# Substitutions in a minibinder against ABC-three component system middle component 6

The target is ABC-three component system middle component 6, from Brevibacillus.

Target sequence: MKLTPNKHFNVQKSLLVKTTFLINILVSEPYVKFDELYRRYIAKDSGNDFKSFILALDLLFVLGKIRYFKDNDTIGLIINETK

Starting binder: DDSELEKYSPGQFFYLFKIPLQRLELLLDALEEDLQAIDDYIEYIKELIKTKGDDPELIAEYDFYGIEKALYSILISAVERVLRRKRRERGEEQ

Predicted structure:
């Protein structure tokens, strides 16, 4: 079987890796401005764009992992403690 | 499509966090594309193991991507549940 380039999984383009990058920032910095988070996301990889940023955030919201603070346009992690 | 996403300011985007049905479908498509690529790569690793034998590096990659596949399956299920709920809320006639 001949391997084609398109069958190799590109970790840098996966939504999971993009989502994990956002998590790593938010673990280190409890409150990050939305625009600042996007700026750092774009700077990480030239293939990153606003569409994928929003999808990664949508995934985090679906999973209940982030909250948005409208008063200062910031995002933070939800620390789910089993209680 | 980037042009659709640019219609909203960042704050408006999260205030309008009824994620539009179309965006949930895009999210699911993105997850399913990643899962398909993982499946293809797992099959490739399986063929290499069959040809070259039990190389520890190939076994480790097989295990790693097996875990990634399981994670994507969970994520897809979570998004599918939200998508089905959204479709019900909008009715089948929307």
């Amino acid at each position: 079987m001949k391997l084609t380039p398109n069958k190799h999984f590109n970790v840098q383009k996966s939504l999971l890796v993009k989502t994990t990058f956002l998590i790593n920032i938010l673990v280190s910095e409890p409150y990050v401005k939305f625009d600042e988070l996007y700026r750092r996301y774009i700077a990480k990889d030239s293939g990153n764009d606003f569409k994928s940023f929003i999808l990664a955030l949508d995934l985090l919201f679906v999973l209940g992992k982030i909250r948005y603070f409208k008063d200062n346009d910031t995002i933070g992690l939800i620390i789910n403690e089993t209680k | 499509d980037d042009s659709e996403l640019e219609k909203y300011s960042p704050g408006q985007f999260f205030y309008l966090f009824k994620i539009p049905l179309q965006r949930l479908e895009l999210l699911l498509d993105a997850l399913e594309e990643d899962l398909q690529a993982i499946d293809d790569y797992i099959e490739y690793i399986k063929e290499l193991i069959k040809t070259k034998g039990d190389d520890p590096e190939l076994i480790a990659e097989y295990d790693f991507y097996g875990i990634e596949k399981a994670l994507y399956s969970i994520l897809i299920s979570a998004v599918e549940r939200v998508l089905r709920r959204k479709r019900r809320e909008r009715g089948e006639e929307q």

All structures and binding effects described here are computed predictions, not measurements.

## Y41→F

Binder Y41, in the first helix, rests against target F9. Removing its hydroxyl is predicted to leave binding essentially unchanged, so the starting design remains the incumbent, the best design so far and the parent of the next mutant. The binder shifts and F41 meets target P5 instead, suggesting that the hydroxyl is dispensable.

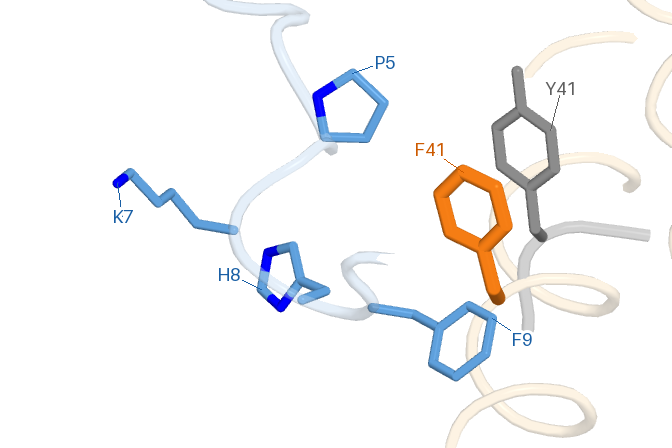
Y41→F near target P5, K7, H8 and F9, with the old side chain gray, the new one orange and target residues blue. The close-ups each come from a single predicted structure, whose polar contacts are dashed; the discussion ignores those that don't recur across predictions.

## F13→L + R23→H

Binder loop residue F13 touches target I54, while R23, in the first helix, lies against I54 and forms a salt bridge with target D58. The pair is predicted to weaken binding greatly and is discarded. No reliable binding arrangement emerges. Histidine, shorter and mostly uncharged, probably cannot sustain the bridge, though either substitution could contribute.

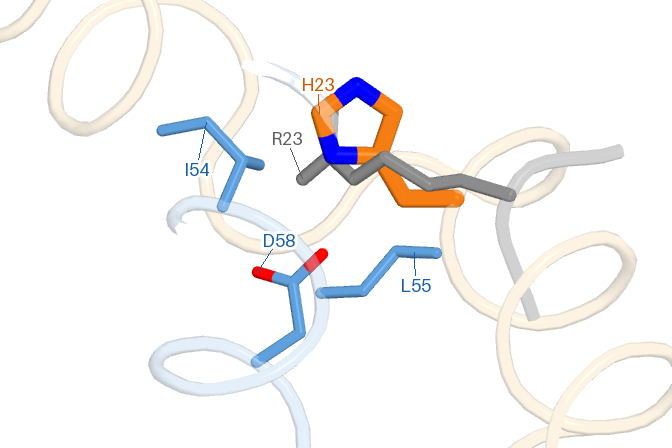
R23→H beside target I54, L55 and D58.

## L5→M

Binder L5, in the N-terminal loop, contacts target F50 and K51. With methionine, predicted binding stays about level, and the incumbent stands. The binder shifts and M5 finds no stable partner, so the leucine's contacts appear to add little.

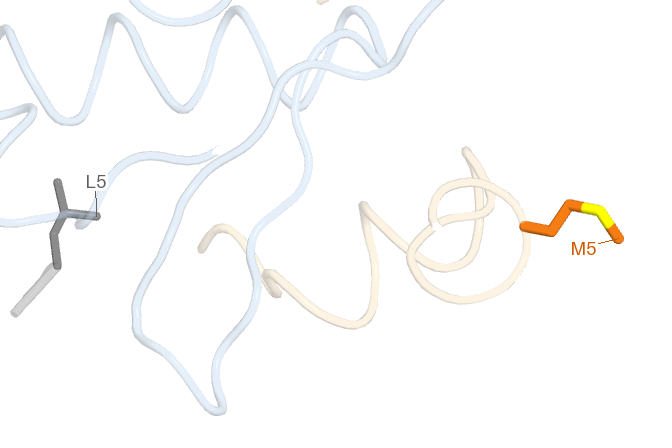
L5→M, with the old binder overlaid on the new pose and no target residue near enough to draw.

## Y15→F

Binder loop residue Y15 leans on target K70. Phenylalanine is predicted to make little difference and is not adopted. F15 has no persistent contact, which suggests that the meeting with K70 is peripheral.

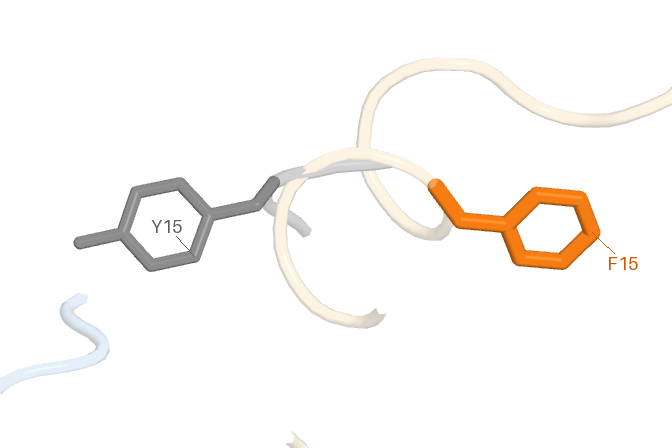
Y15→F, with the old binder overlaid on the new pose and no target residue within range.

## R23→I + L27→H

Binder R23 pairs with target D58, and L27, one helical turn along, nestles against target L55, D58 and L59. A large weakening of binding is predicted, and the mutant is dropped. It has no dependable placement on the target. Losing a charge and putting a polar ring among leucines are both plausible causes.

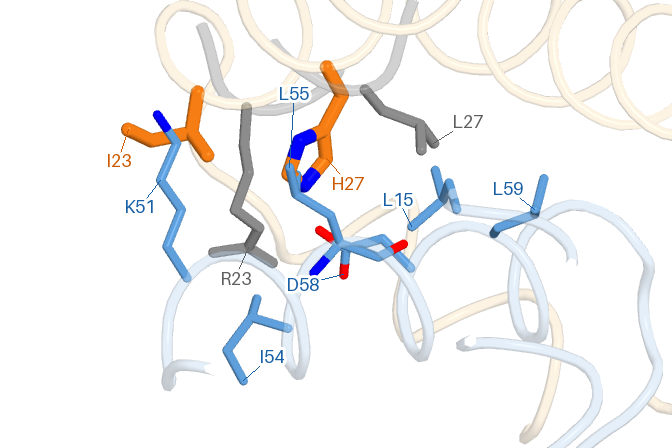
R23→I + L27→H overlaid on the earlier pose, with target L15, K51, I54, L55, D58 and L59.

## R23→S

This time only binder R23, the partner of target I54 and D58, changes. Serine is predicted to weaken binding severely, so arginine stays. Again the binder has no well-defined placement. Serine offers neither charge nor reach, and this single substitution suggests that losing R23 could account for both earlier double mutants.

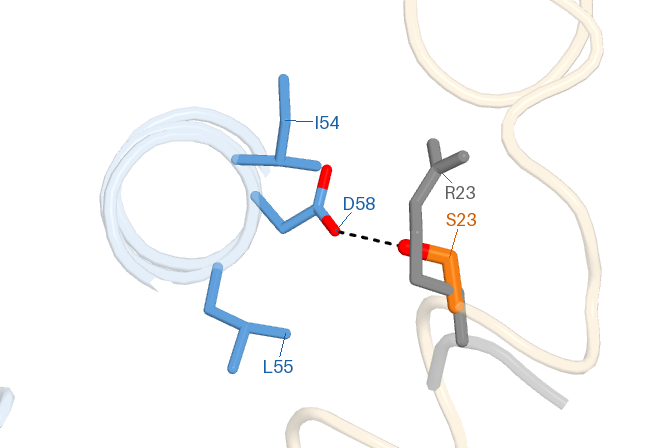
R23→S beside target I54, L55 and D58.

## L5→Y

Tyrosine replaces binder L5, which lies against target F50 and K51. Predicted binding hardly moves, and the incumbent is retained. Y5 makes no lasting contact, while binder Y15 trades target K70 for F61. The loop seems able to rearrange at little cost.

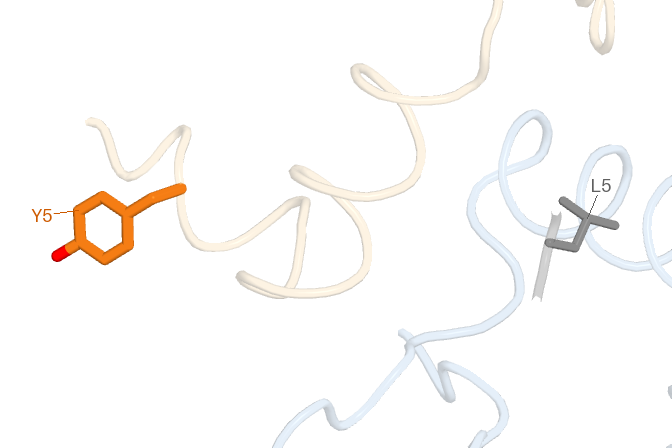
L5→Y, with the old binder overlaid on the new pose and no target residue close by.

## F14→Y + V79→E

Binder loop residue F14 sits among target F34, L57, F61 and Y68, while V79, in the second helix, grazes target L59 and V62. Together the substitutions are predicted to weaken binding and are set aside. Y14 loses its hold in the shifted complex, and E79 only brushes V62. Both add polarity near nonpolar surfaces, so either may be responsible.

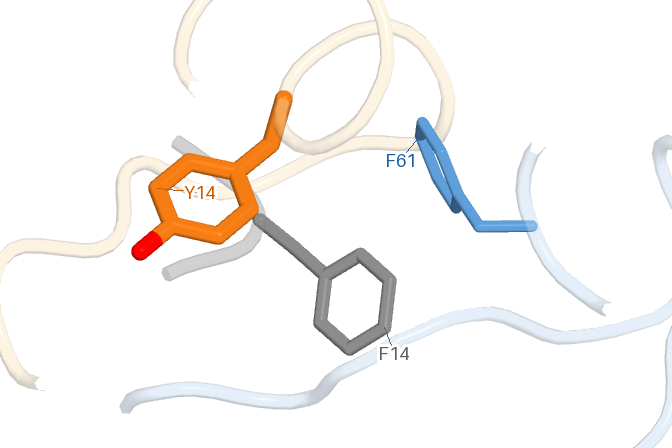
F14→Y near target F61, with the old binder overlaid on the new pose.

## F13→L + I38→P

Binder F13 contacts target I54, and I38, in the first helix, just reaches target F9. This mutant is predicted to weaken binding, leaving the incumbent in place. L13 disengages, although P38 now presses against F9. Proline lacks the backbone NH needed for helical hydrogen bonding and may distort the helix, but its effect is not isolated.

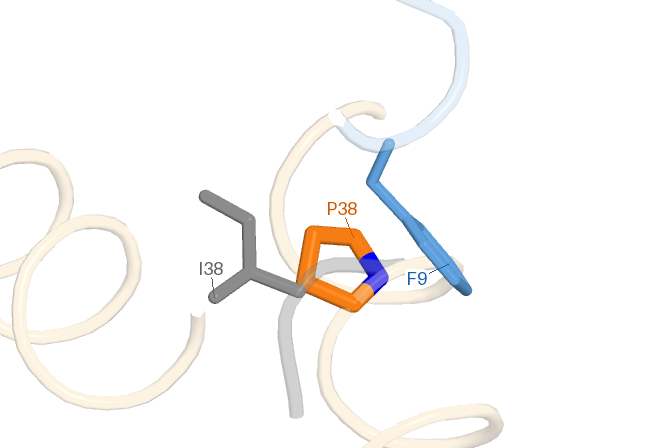
I38→P beside target F9.

## L5→G

Glycine removes the side chain with which binder L5 touches target F50 and K51. The predicted effect is negligible, and leucine is kept. G5 has no regular partner, and several other loop contacts lapse. With methionine, tyrosine and glycine all tolerated, this position appears to matter little.

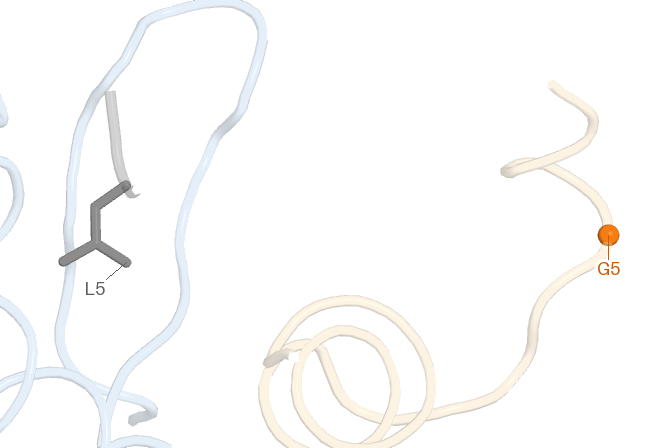
L5→G, with the old binder overlaid on the new pose and no target residue near enough to show.

## A37→G

Binder A37, in the first helix, sets its methyl group against target F9. Glycine is predicted to strengthen binding, and this mutant becomes the incumbent. G37 only skims F9, and the binder shifts, giving up loop contacts with target F34, L57 and K70. The contacts do not explain the gain, though removing the methyl may let the helix settle differently.

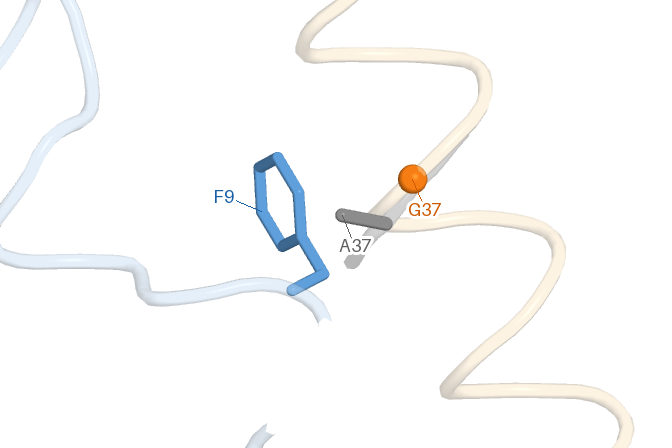
A37→G beside target F9.

## D40→N

Binder D40, in the first helix, has no consistent target partner. Asparagine leaves predicted binding much as it was and is not carried forward. The binder shifts, but N40 is equally unengaged, so this charge seems unimportant.

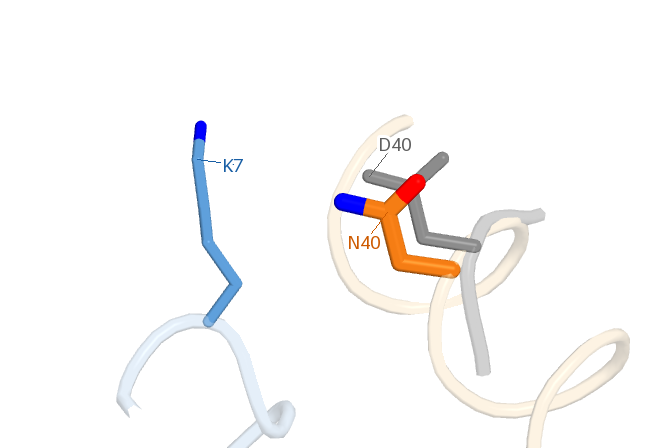
D40→N near target K7.

## F13→K

In the incumbent, binder F13 makes only glancing contact with target Y68. Lysine is predicted to strengthen binding and gives a new incumbent. K13 lies along target F34, Y68 and D73 and forms salt bridges with D35 and D73. Its hydrocarbon stem and charged tip probably suit this mixed aromatic and acidic patch. The repositioned loop also brings binder D2 into a salt bridge with target R39, E4 against target F50, and L5 against target F34.

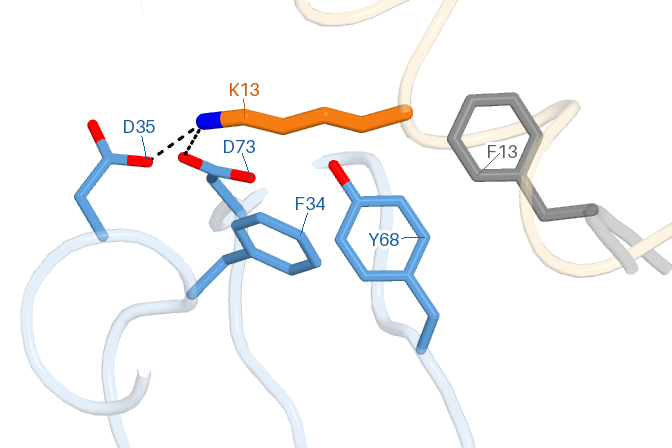
F13→K with target F34, D35, Y68 and D73, the old binder overlaid on the new pose.

## K13→A

Alanine replaces binder K13, which bridges target D35 and D73. The substitution is predicted to weaken binding, so lysine stays. A13 no longer engages the target, and the recent contacts of binder D2, E4 and L5 vanish. The lysine apparently helps moor the loop in this design.

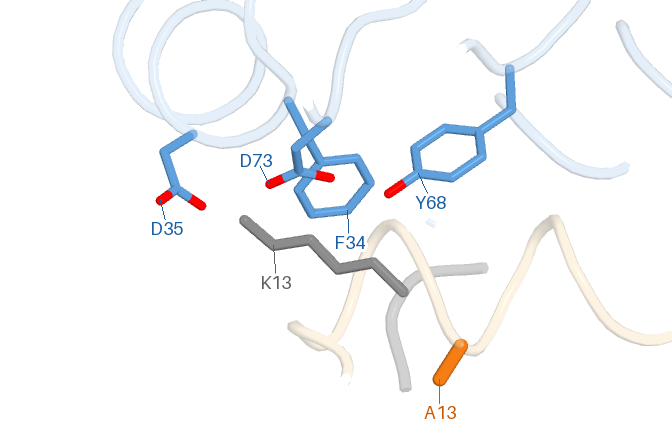
K13→A with target F34, D35, Y68 and D73.

## D1→N + L27→Y

Binder D1, at the N-terminus, lightly touches target Y38 and I42, while L27 fits against target L55, D58 and L59. The combination is predicted to weaken binding sharply and is rejected. The binder docks differently: N1 is unengaged, and Y27 keeps L55 and hydrogen-bonds to D58 but loses L59. The bulky ring is the likelier cause, although it is not tested alone.

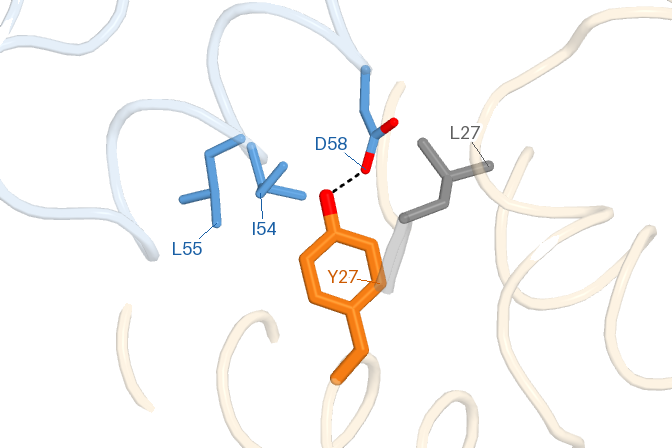
L27→Y with target I54, L55 and D58, the old binder overlaid on the new pose.

## R23→L

Leucine replaces binder R23, which covers target I54 and pairs with D58. Binding is predicted to weaken greatly, and the incumbent holds. L23 still touches both residues, but the salt bridge is gone, as is binder I19's contact with D58. Nonpolar contact alone appears unable to replace the charge pair.

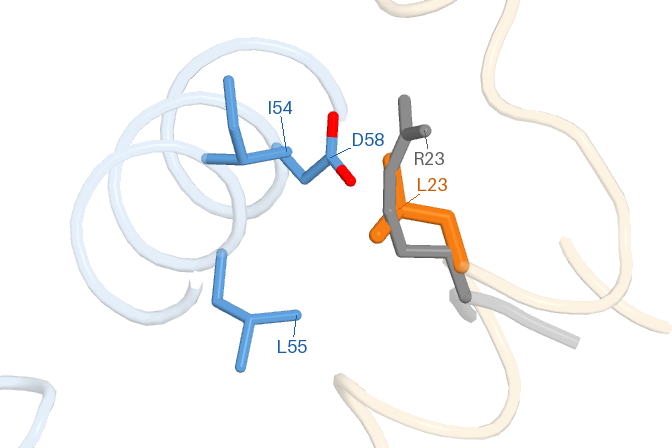
R23→L beside target I54, L55 and D58.

## K52→N

Binder K52, in the first helix, does not regularly meet the target. Asparagine is predicted to be roughly neutral and is not kept. N52 brushes target M1, while binder L16 leaves target I54 and binder L71 leaves target L16. The position probably lies at the interface's margin.

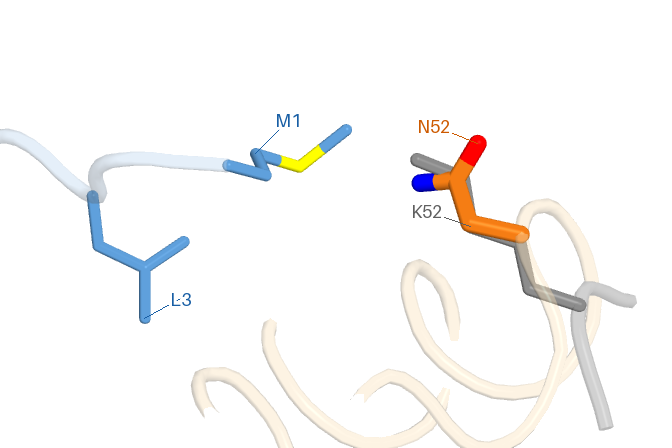
K52→N near target M1 and L3.

## L16→K + E68→M

Binder loop residue L16 rests on target I54, and binder E68, in the second helix, grazes target L16. The pair is predicted to strengthen binding and becomes the incumbent. K16 only skirts target F61, while M68 settles against target V11. As the binder shifts, its D2, E4 and L5 lose their contacts. Methionine plausibly suits this nonpolar surface better than glutamate, but neither substitution can be credited separately.

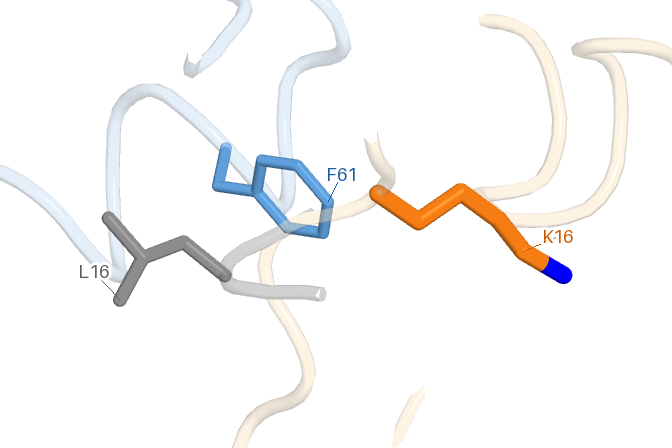
L16→K near target F61, with the old binder overlaid on the new pose.

## The final design

The best design carries F13→K + L16→K + A37→G + E68→M. It is predicted to bind far more strongly than the starting design, with a well-defined interface.

Final binder: DDSELEKYSPGQKFYKFKIPLQRLELLLDALEEDLQGIDDYIEYIKELIKTKGDDPELIAEYDFYGIMKALYSILISAVERVLRRKRRERGEEQ

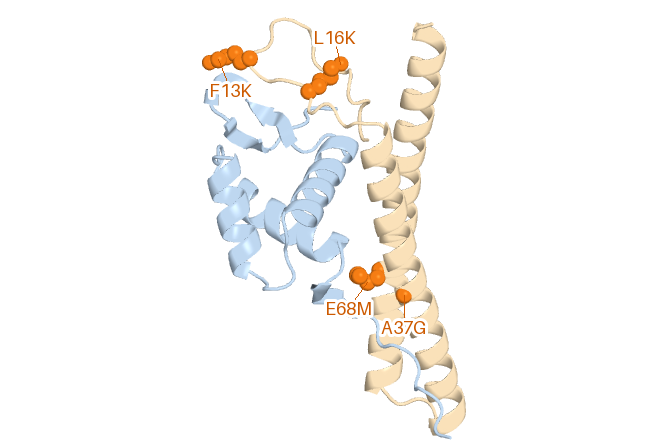
The final complex, with the target pale blue, the binder pale orange and side chains that differ from the start as orange spheres.

## What the target wants

The predictions favor, above all, arginine at binder position 23, bridging target D58 and covering I54. Every mutant lacking it is predicted to bind far more weakly. Around it, they favor aliphatic side chains: binder I19 on target D58 and F61, L27 on L55 and L59, L31 on L15 and L59, and L75 on L59 and L63. Binder D34 and Y72 hydrogen-bond to the backbone of target L15 and L16, respectively. Of these surrounding positions, only 27 is varied, so the rest are supported by the modelled structure alone.

Nearby, binder I38 and Y65 meet target F9, M68 covers target V11, and glycine is preferred to alanine at binder position 37. Lysine is favored at binder position 13, although its salt bridges are not among the final design's stable contacts. Binder positions 5, 15, 40, 41 and 52 tolerate the substitutions tried.

The predictions argue most firmly against removing the charge at binder position 23. More tentatively, since the evidence comes from double mutants, they disfavor polar rings at 27, proline at 38, and added polarity at 14 or 79.